How does a small protein cover a surface that mixes greasy side chains, exposed backbone and acidic groups? Nonpolar atoms favor burial, while polar ones need new partners for the water they lose. That is the problem posed by this site on an alpha/beta fold hydrolase from Bacilli, whose sequence here may represent just one domain.

Target: MKIQTDYLTAPNLFLKGKKNKFAYREMGEKKGIPLVLLTHLSATLDNWDPLLINTLAENHWVIVFDNVGVGLSDGKVPKTIEEMADGALEFIHGLNVEQVDLLG

Starting 90-residue minibinder: QKLNMPVILFQSEGGKIRMLIRDVDSPKELEEVVERFQSSEEAPVIDEEDSDYTEKVANKLSKMPSYKNKSKEEIEKIAEFIVFIAKKAN

This is the structural model for those sequences.
Amino acid sequence: MKIQTDYLTAPNLFLKGKKNKFAYREMGEKKGIPLVLLTHLSATLDNWDPLLINTLAENHWVIVFDNVGVGLSDGKVPKTIEEMADGALEFIHGLNVEQVDLLG
Amino acid sequence: QKLNMPVILFQSEGGKIRMLIRDVDSPKELEEVVERFQSSEEAPVIDEEDSDYTEKVANKLSKMPSYKNKSKEEIEKIAEFIVFIAKKAN
């Protein structure tokens, strides 16, 4: 059930939402409620402090992703905050899990 | 370098949103906060029907040291982003 413990060496994974394709990484144990990290409005999944992510991954299922229009995800950066939020929600719903915890 | 960042943890379940906003000083402190949040020990319940919900989040963020150098407009955009996600998650 352990997937990957090291953020820097974790592979880039891809997920198709209803409208967009998202790049993401996951670390820790794939068990329970995932902790999905929300990036700054223009930051990419590579912009997190590795010590922070690896510390979280010791006891949590941690997911980082590129929102619409940034990094390895497709689309264009949305013009409104609501549209950016809709992009993040598309990714979250695409995970097909019963519940997520969000960290921002 | 120290971690002096706002941490906003939220979970939407059954139309209720739990939100915890904190500054943390280290990755270990953040992990401990997450663990307590996932066990439901710390988070207040925020009523989704509260119309000034975004304003409450923005006000809390504006008081945090890590937000000292952000404009009121930037803080409001961050609060709006978080609230939109929290209301629609799950």
């Amino acid at each position: 059930m352990k997937i990957q413990t090291d953020y820097l060496t974790a592979p880039n994974l891809f997920l198709k939402g209803k409208k967009n394709k998202f790049a993401y990484r996951e670390m820790g144990e794939k068990k329970g409620i995932p902790l999905v990290l929300l990036t700054h409005l223009s930051a990419t999944l590579d912009n997190w402090d590795p010590l922070l992510i690896n510390t979280l991954a010791e006891n949590h299922w941690v997911i980082v992703f590129d929102n619409v229009g940034v990094g390895l995800s497709d689309g264009k950066v949305p013009k409104t905050i609501e549209e950016m939020a809709d992009g993040a929600l598309e990714f979250i719903h695409g995970l097909n899990v019963e519940q997520v915890d969000l960290l921002g | 370098q120290k971690l002096n960042m706002p941490v906003i943890l939220f979970q939407s379940e059954g139309g209720k949103i739990r939100m915890l906003i904190r500054d943390v000083d280290s990755p270990k402190e953040l992990e401990e906060v997450v663990e307590r949040f996932q066990s439901s020990e710390e988070a207040p319940v925020i009523d989704e029907e509260d119309s000034d919900y975004t304003e409450k989040v923005a006000n809390k963020l504006s008081k945090m040291p890590s937000y000292k150098n952000k404009s009121k407009e930037e803080i409001e955009k961050i609060a709006e982003f978080i609230v939109f996600i929290a209301k629609k998650a799950n």

All structures and effects on binding come from evaluating computer-modelled interfaces, and none is measured. Each variant is made from, and compared with, the best design so far.

## Pro27Val and Asn90Arg

Briefly, what do Pro27Val and Asn90Arg do to predicted binding? They impair it. Binder Pro27, in the first helix, rests against target Leu51, Leu52 and Thr55, while binder Asn90 only grazes target His93. Valine may fit that patch less well than the compact proline ring, but the variant cannot be placed reliably, and neither mutation can be blamed alone.

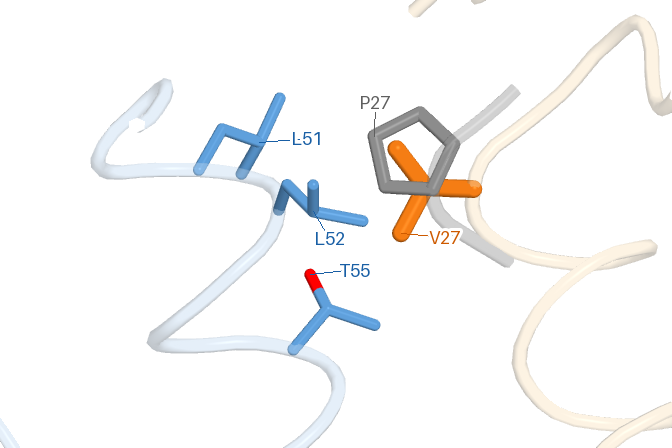
Pro27Val, with the old side chain gray, the new one orange, and target Leu51, Leu52 and Thr55 blue. Only one of the repeated predictions is pictured each time, with dashes for its possible hydrogen bonds; the text follows the consensus of the predictions, so the two can differ.

## Phe81Leu

What is the expected affinity change for Phe81Leu? A large decrease. Binder Phe81, in the third helix, nestles among target Leu41, Ile81, Met84 and Ala85. No dependable arrangement emerges with leucine, which is also hydrophobic but probably too small to replace the broad ring.

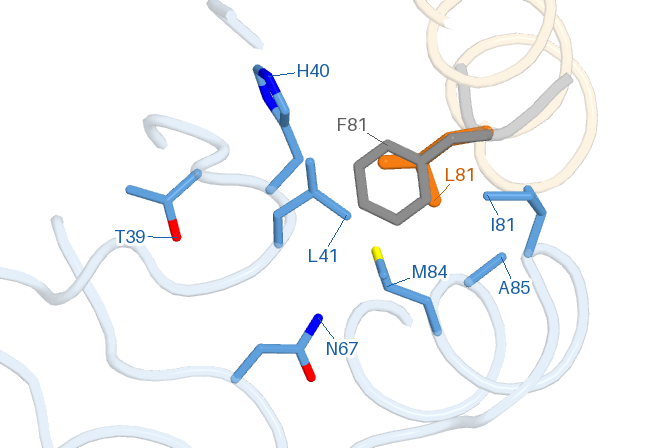
Phe81Leu near target Leu41, Ile81, Met84 and Ala85.

## Gln11Leu and Glu31Met

Is Gln11Leu with Glu31Met neutral for binding? No, it is predicted to be detrimental. Binder Gln11 hydrogen-bonds to target Gln99 and Asp101, and binder Glu31 to target Asn59 and His60. Nonpolar replacements would presumably forfeit these bonds, though the variant's own contacts are too uncertain to read.

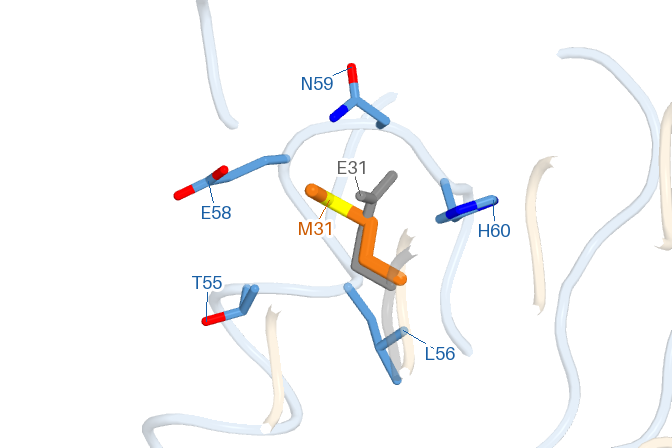
Glu31Met near target Leu56, Asn59 and His60.

## Ile8Ser and Phe37His

How do Ile8Ser and Phe37His affect modelled binding? They weaken it. Binder Ser8 keeps the backbone hydrogen bond to target Gly104, but His37 hardly reaches target Asp101, where phenylalanine lay snugly. Binder Phe10 and Glu31 also lose their packing on target Leu38 and Leu56, respectively, suggesting a generally looser fit. The starting design still stands.

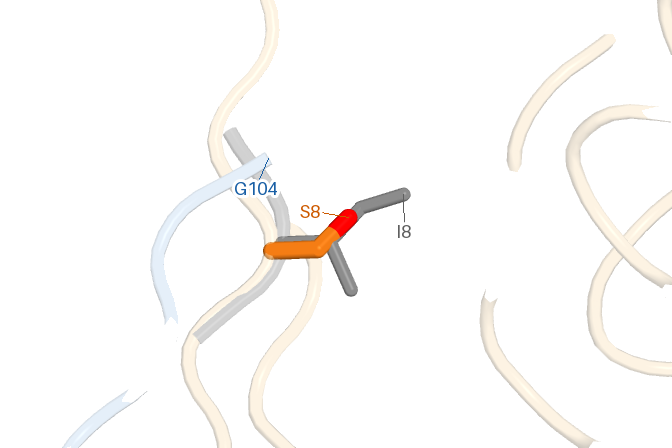
Ile8Ser beside target Gly104.

## Gln11Arg

What affinity change is expected from Gln11Arg? An increase, and the mutation is carried forward. On the binder's first strand, glutamine's hydrogen bonds to target Gln99 and Asp101 give way to packing and a salt bridge with Asp101. Pairing opposite charges plausibly explains the gain, even though binder Lys88 loses its salt bridges to target Glu82 and Asp86. Binder Phe84 also trades target Ile81 for Asp86 and Leu89.

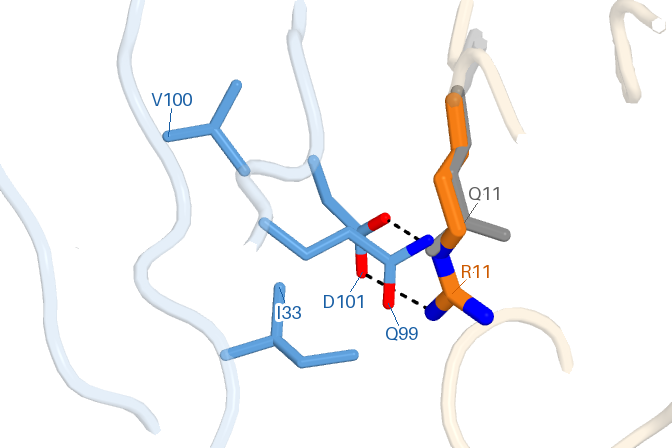
Gln11Arg near target Gln99 and Asp101.

## Phe81Tyr and Ala89Leu

Are Phe81Tyr and Ala89Leu together neutral for binding? No, they are predicted to be beneficial, and both are kept. Binder Tyr81 retains the ring's contacts and recovers one with target Leu41. Binder Leu89 settles against target Leu89, which alanine only brushed, and binder Ser12 gains a backbone hydrogen bond to target Gln99. Fuller hydrophobic coverage is a likely reason, but the two contributions cannot be separated.

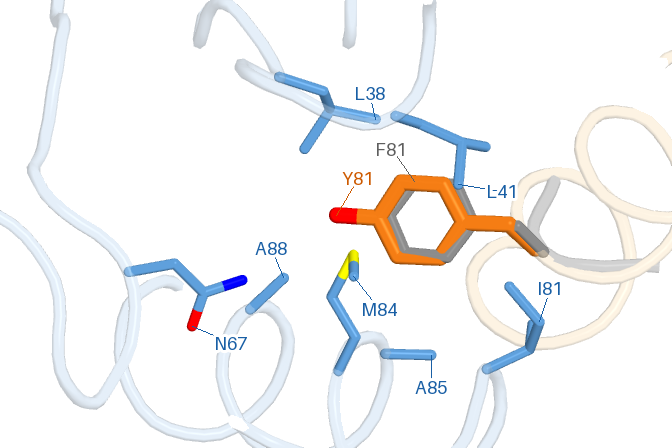
Phe81Tyr among target Leu38, Leu41, Ile81, Met84 and Ala85.

## Arg11Phe and Tyr81Lys

What do Arg11Phe and Tyr81Lys do to predicted binding? They impair it severely. The binder gives up the charge that pairs with target Asp101, and swaps the ring facing target Leu41, Ile81, Met84 and Ala85 for a charge that is costly to bury. Either could hurt, and there is no trustworthy model of the new contacts.

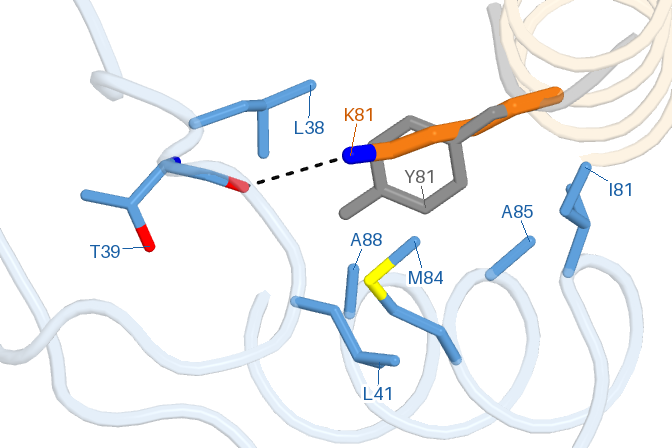
Tyr81Lys near target Leu41, Ile81, Met84 and Ala85.

## Glu80Gln

What is the expected affinity change for Glu80Gln? None to speak of, so it is not kept. Binder Glu80 leans on target Ile81, whereas glutamine only skims it. Neither that contact nor the negative charge appears to matter much.

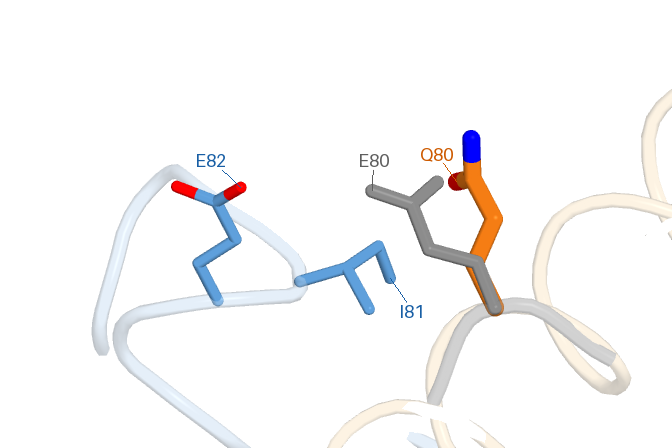
Glu80Gln near target Ile81 and Glu82.

## Phe84Lys

Is Phe84Lys neutral as far as predicted binding goes? Yes, and phenylalanine stays. Binder Phe84 lies across target Glu82, Ala85, Asp86 and Leu89. Lysine keeps the Glu82 and Ala85 contacts and adds a salt bridge to Glu82, which may offset the lost packing.

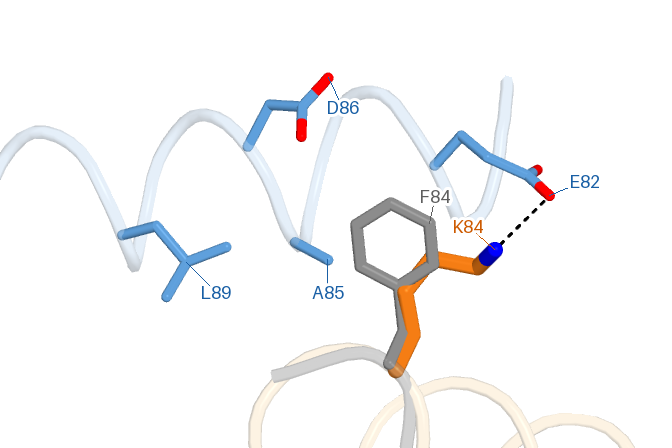
Phe84Lys near target Glu82, Ala85, Asp86 and Leu89.

## Leu9Ala and Ile78Met

Briefly, how does modelled binding respond to Leu9Ala with Ile78Met? It suffers. Binder Leu9 sits against target Leu103, which alanine scarcely reaches. Binder Ile78 contacts target Leu41, while methionine merely brushes target Gly104. Binder Arg11 also loses packing on target Asp101. Thinner nonpolar contact at either mutated position could account for the loss.

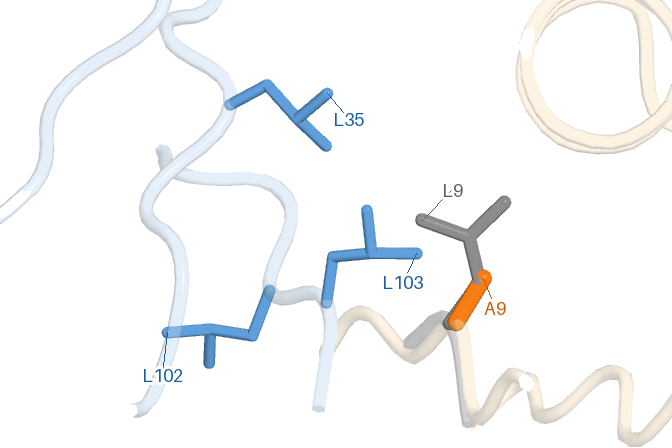
Leu9Ala near target Leu35, Leu102 and Leu103.

## Phe10Tyr and Leu89Tyr

What affinity change is expected for Phe10Tyr with Leu89Tyr? A decrease. Binder Tyr10 preserves the contacts with target Leu38 and Leu102. Binder Tyr89 leaves target Leu89 for Ile92, His93, Gln99 and Val100, and hydrogen-bonds to the nearby target backbone. These contacts do not explain the decline, although burying a hydroxyl at binder position 10 might carry a cost.

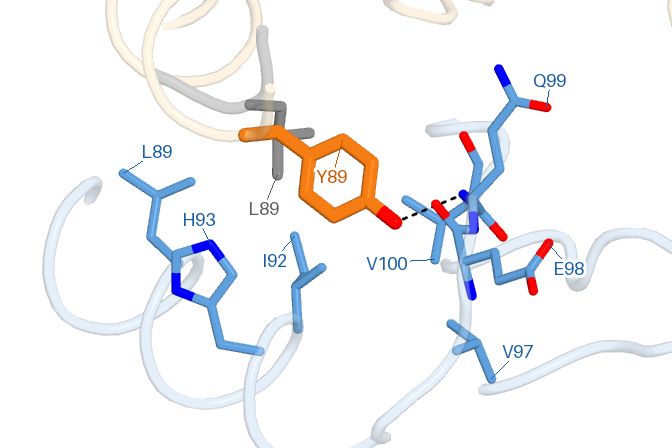
Leu89Tyr near target Leu89, Ile92, His93, Gln99 and Val100.

## Met64Leu and Phe84Arg

Is Met64Leu with Phe84Arg neutral for binding? No, it is computed to be beneficial, and both mutations join the best design so far. Binder Arg84 still touches target Glu82 and Ala85, and exchanges the ring's packing on Asp86 and Leu89 for a salt bridge with Asp86. Binder position 64, in a loop, has no lasting target contact before or after. The new charge pair may help, but an indirect effect of Leu64 cannot be excluded.

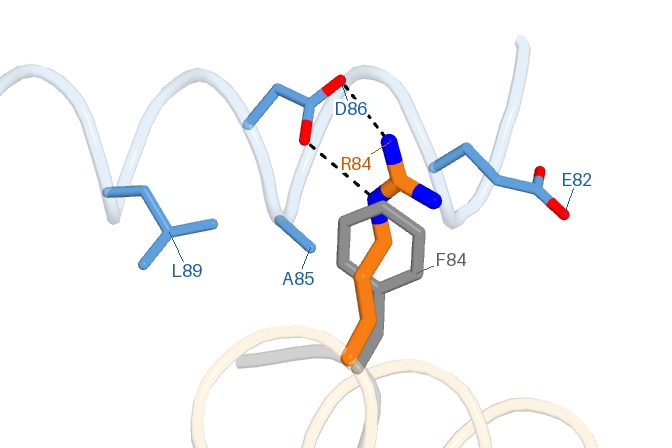
Phe84Arg near target Glu82, Ala85, Asp86 and Leu89.

## Glu35Ser

What does Glu35Ser do to predicted binding? Essentially nothing, so glutamate remains. Binder Glu35 rests against target His60, and serine hydrogen-bonds to it instead, apparently an even exchange.

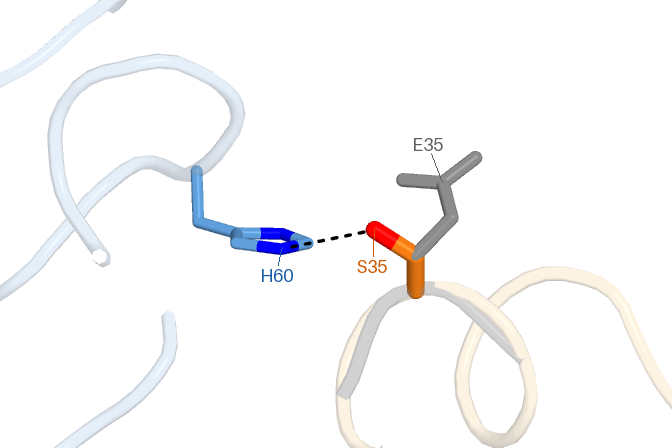
Glu35Ser beside target His60.

## Lys60Ile and Arg84Ile

What is the expected affinity change for Lys60Ile with Arg84Ile? Nothing appreciable, and neither is kept. Binder position 60 has no consistent target contact either way. Binder Ile84 packs against target Glu82 and Ala85 without the bridge to Asp86, but binder Lys88 now pairs with both acids, perhaps compensating.

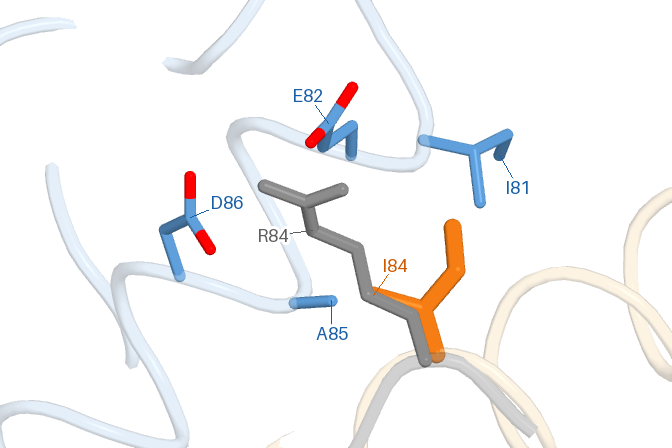
Arg84Ile near target Glu82, Ala85 and Asp86.

## Ser51Asp

Is Ser51Asp a neutral change for modelled binding? Yes, and it is left behind. Neither side chain at this binder loop position steadily engages the target, which probably explains the indifference.

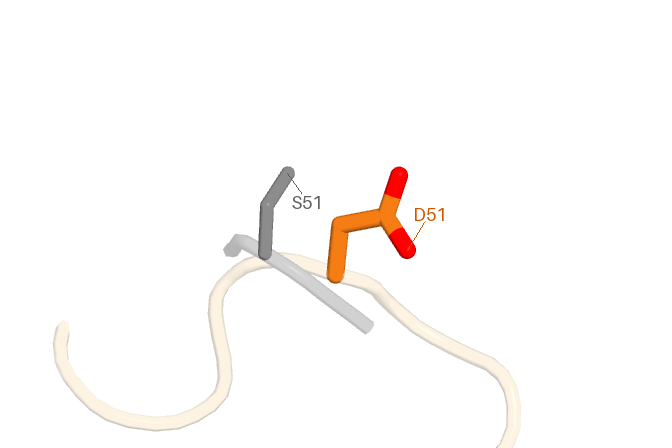
Ser51Asp, with no target residue close enough to be drawn.

## Leu9Met and Glu31Gln

How do Leu9Met and Glu31Gln affect predicted binding? They impair it. Binder Met9 still meets target Leu103. Binder Gln31 hydrogen-bonds to target Glu58, Asn59 and the Thr55 backbone, but loses glutamate's contacts with target Leu56 and His60. Losing the histidine is a plausible cause, though methionine's flexibility could also contribute.

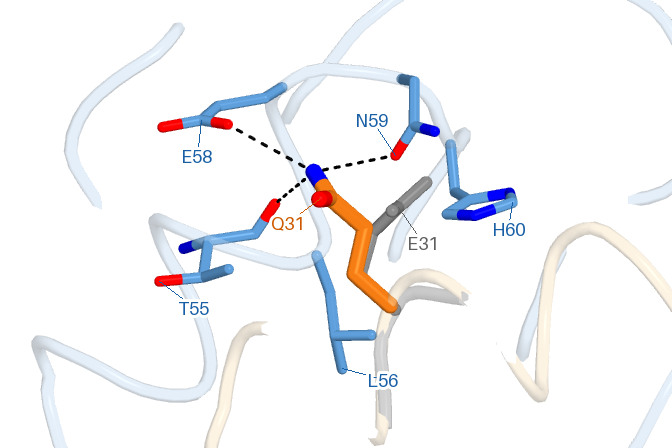
Glu31Gln near target Thr55, Leu56, Glu58, Asn59 and His60.

## Glu35Ser and Ala58Val

What affinity change is expected for Glu35Ser with Ala58Val? Hardly any, so neither is adopted. Binder Ser35 again replaces packing on target His60 with a hydrogen bond. Binder position 58, in the second helix, makes no regular target contact as alanine or valine, so the added mutation seems to matter little.

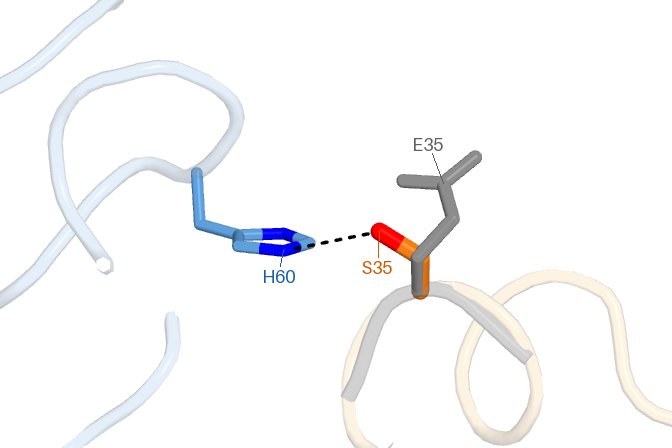
Glu35Ser next to target His60.

## What the target wants

The best design overall carries Gln11Arg, Met64Leu, Phe81Tyr, Phe84Arg and Ala89Leu. Its interface is modelled with confidence, and it is predicted to bind far better than the start.

Final sequence: QKLNMPVILFRSEGGKIRMLIRDVDSPKELEEVVERFQSSEEAPVIDEEDSDYTEKVANKLSKLPSYKNKSKEEIEKIAEYIVRIAKKLN

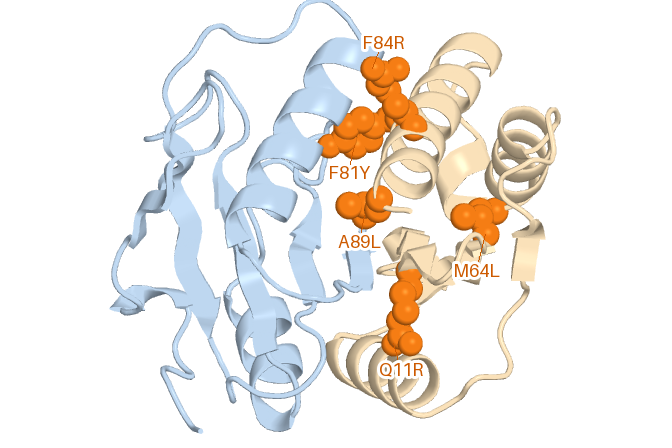
The final complex, with the target pale blue, the binder pale orange and side chains that differ from the start as orange spheres.

The predictions favor an aromatic ring at binder position 81, facing target Leu41, Ile81, Met84 and Ala85, with binder Ile85 and Leu89 extending the nonpolar cover. On the binder's first strand, they favor hydrophobic Leu9 and Phe10, backbone pairing with target Leu102 and Gly104, and arginine at position 11 opposite target Asp101. In its first helix, they favor keeping Pro27 against the target's leucines and Glu31 against target Asn59 and His60.

Binder position 84 accepts either a positive or a hydrophobic side chain, and positions 35, 51 and 80 tolerate the mutations tried. The clearest thing to avoid is replacing the ring at binder position 81. Paired mutations also argue, less directly, against shrinking the strand's hydrophobic residues, making positions 11 and 31 nonpolar, or placing tyrosines at both 10 and 89.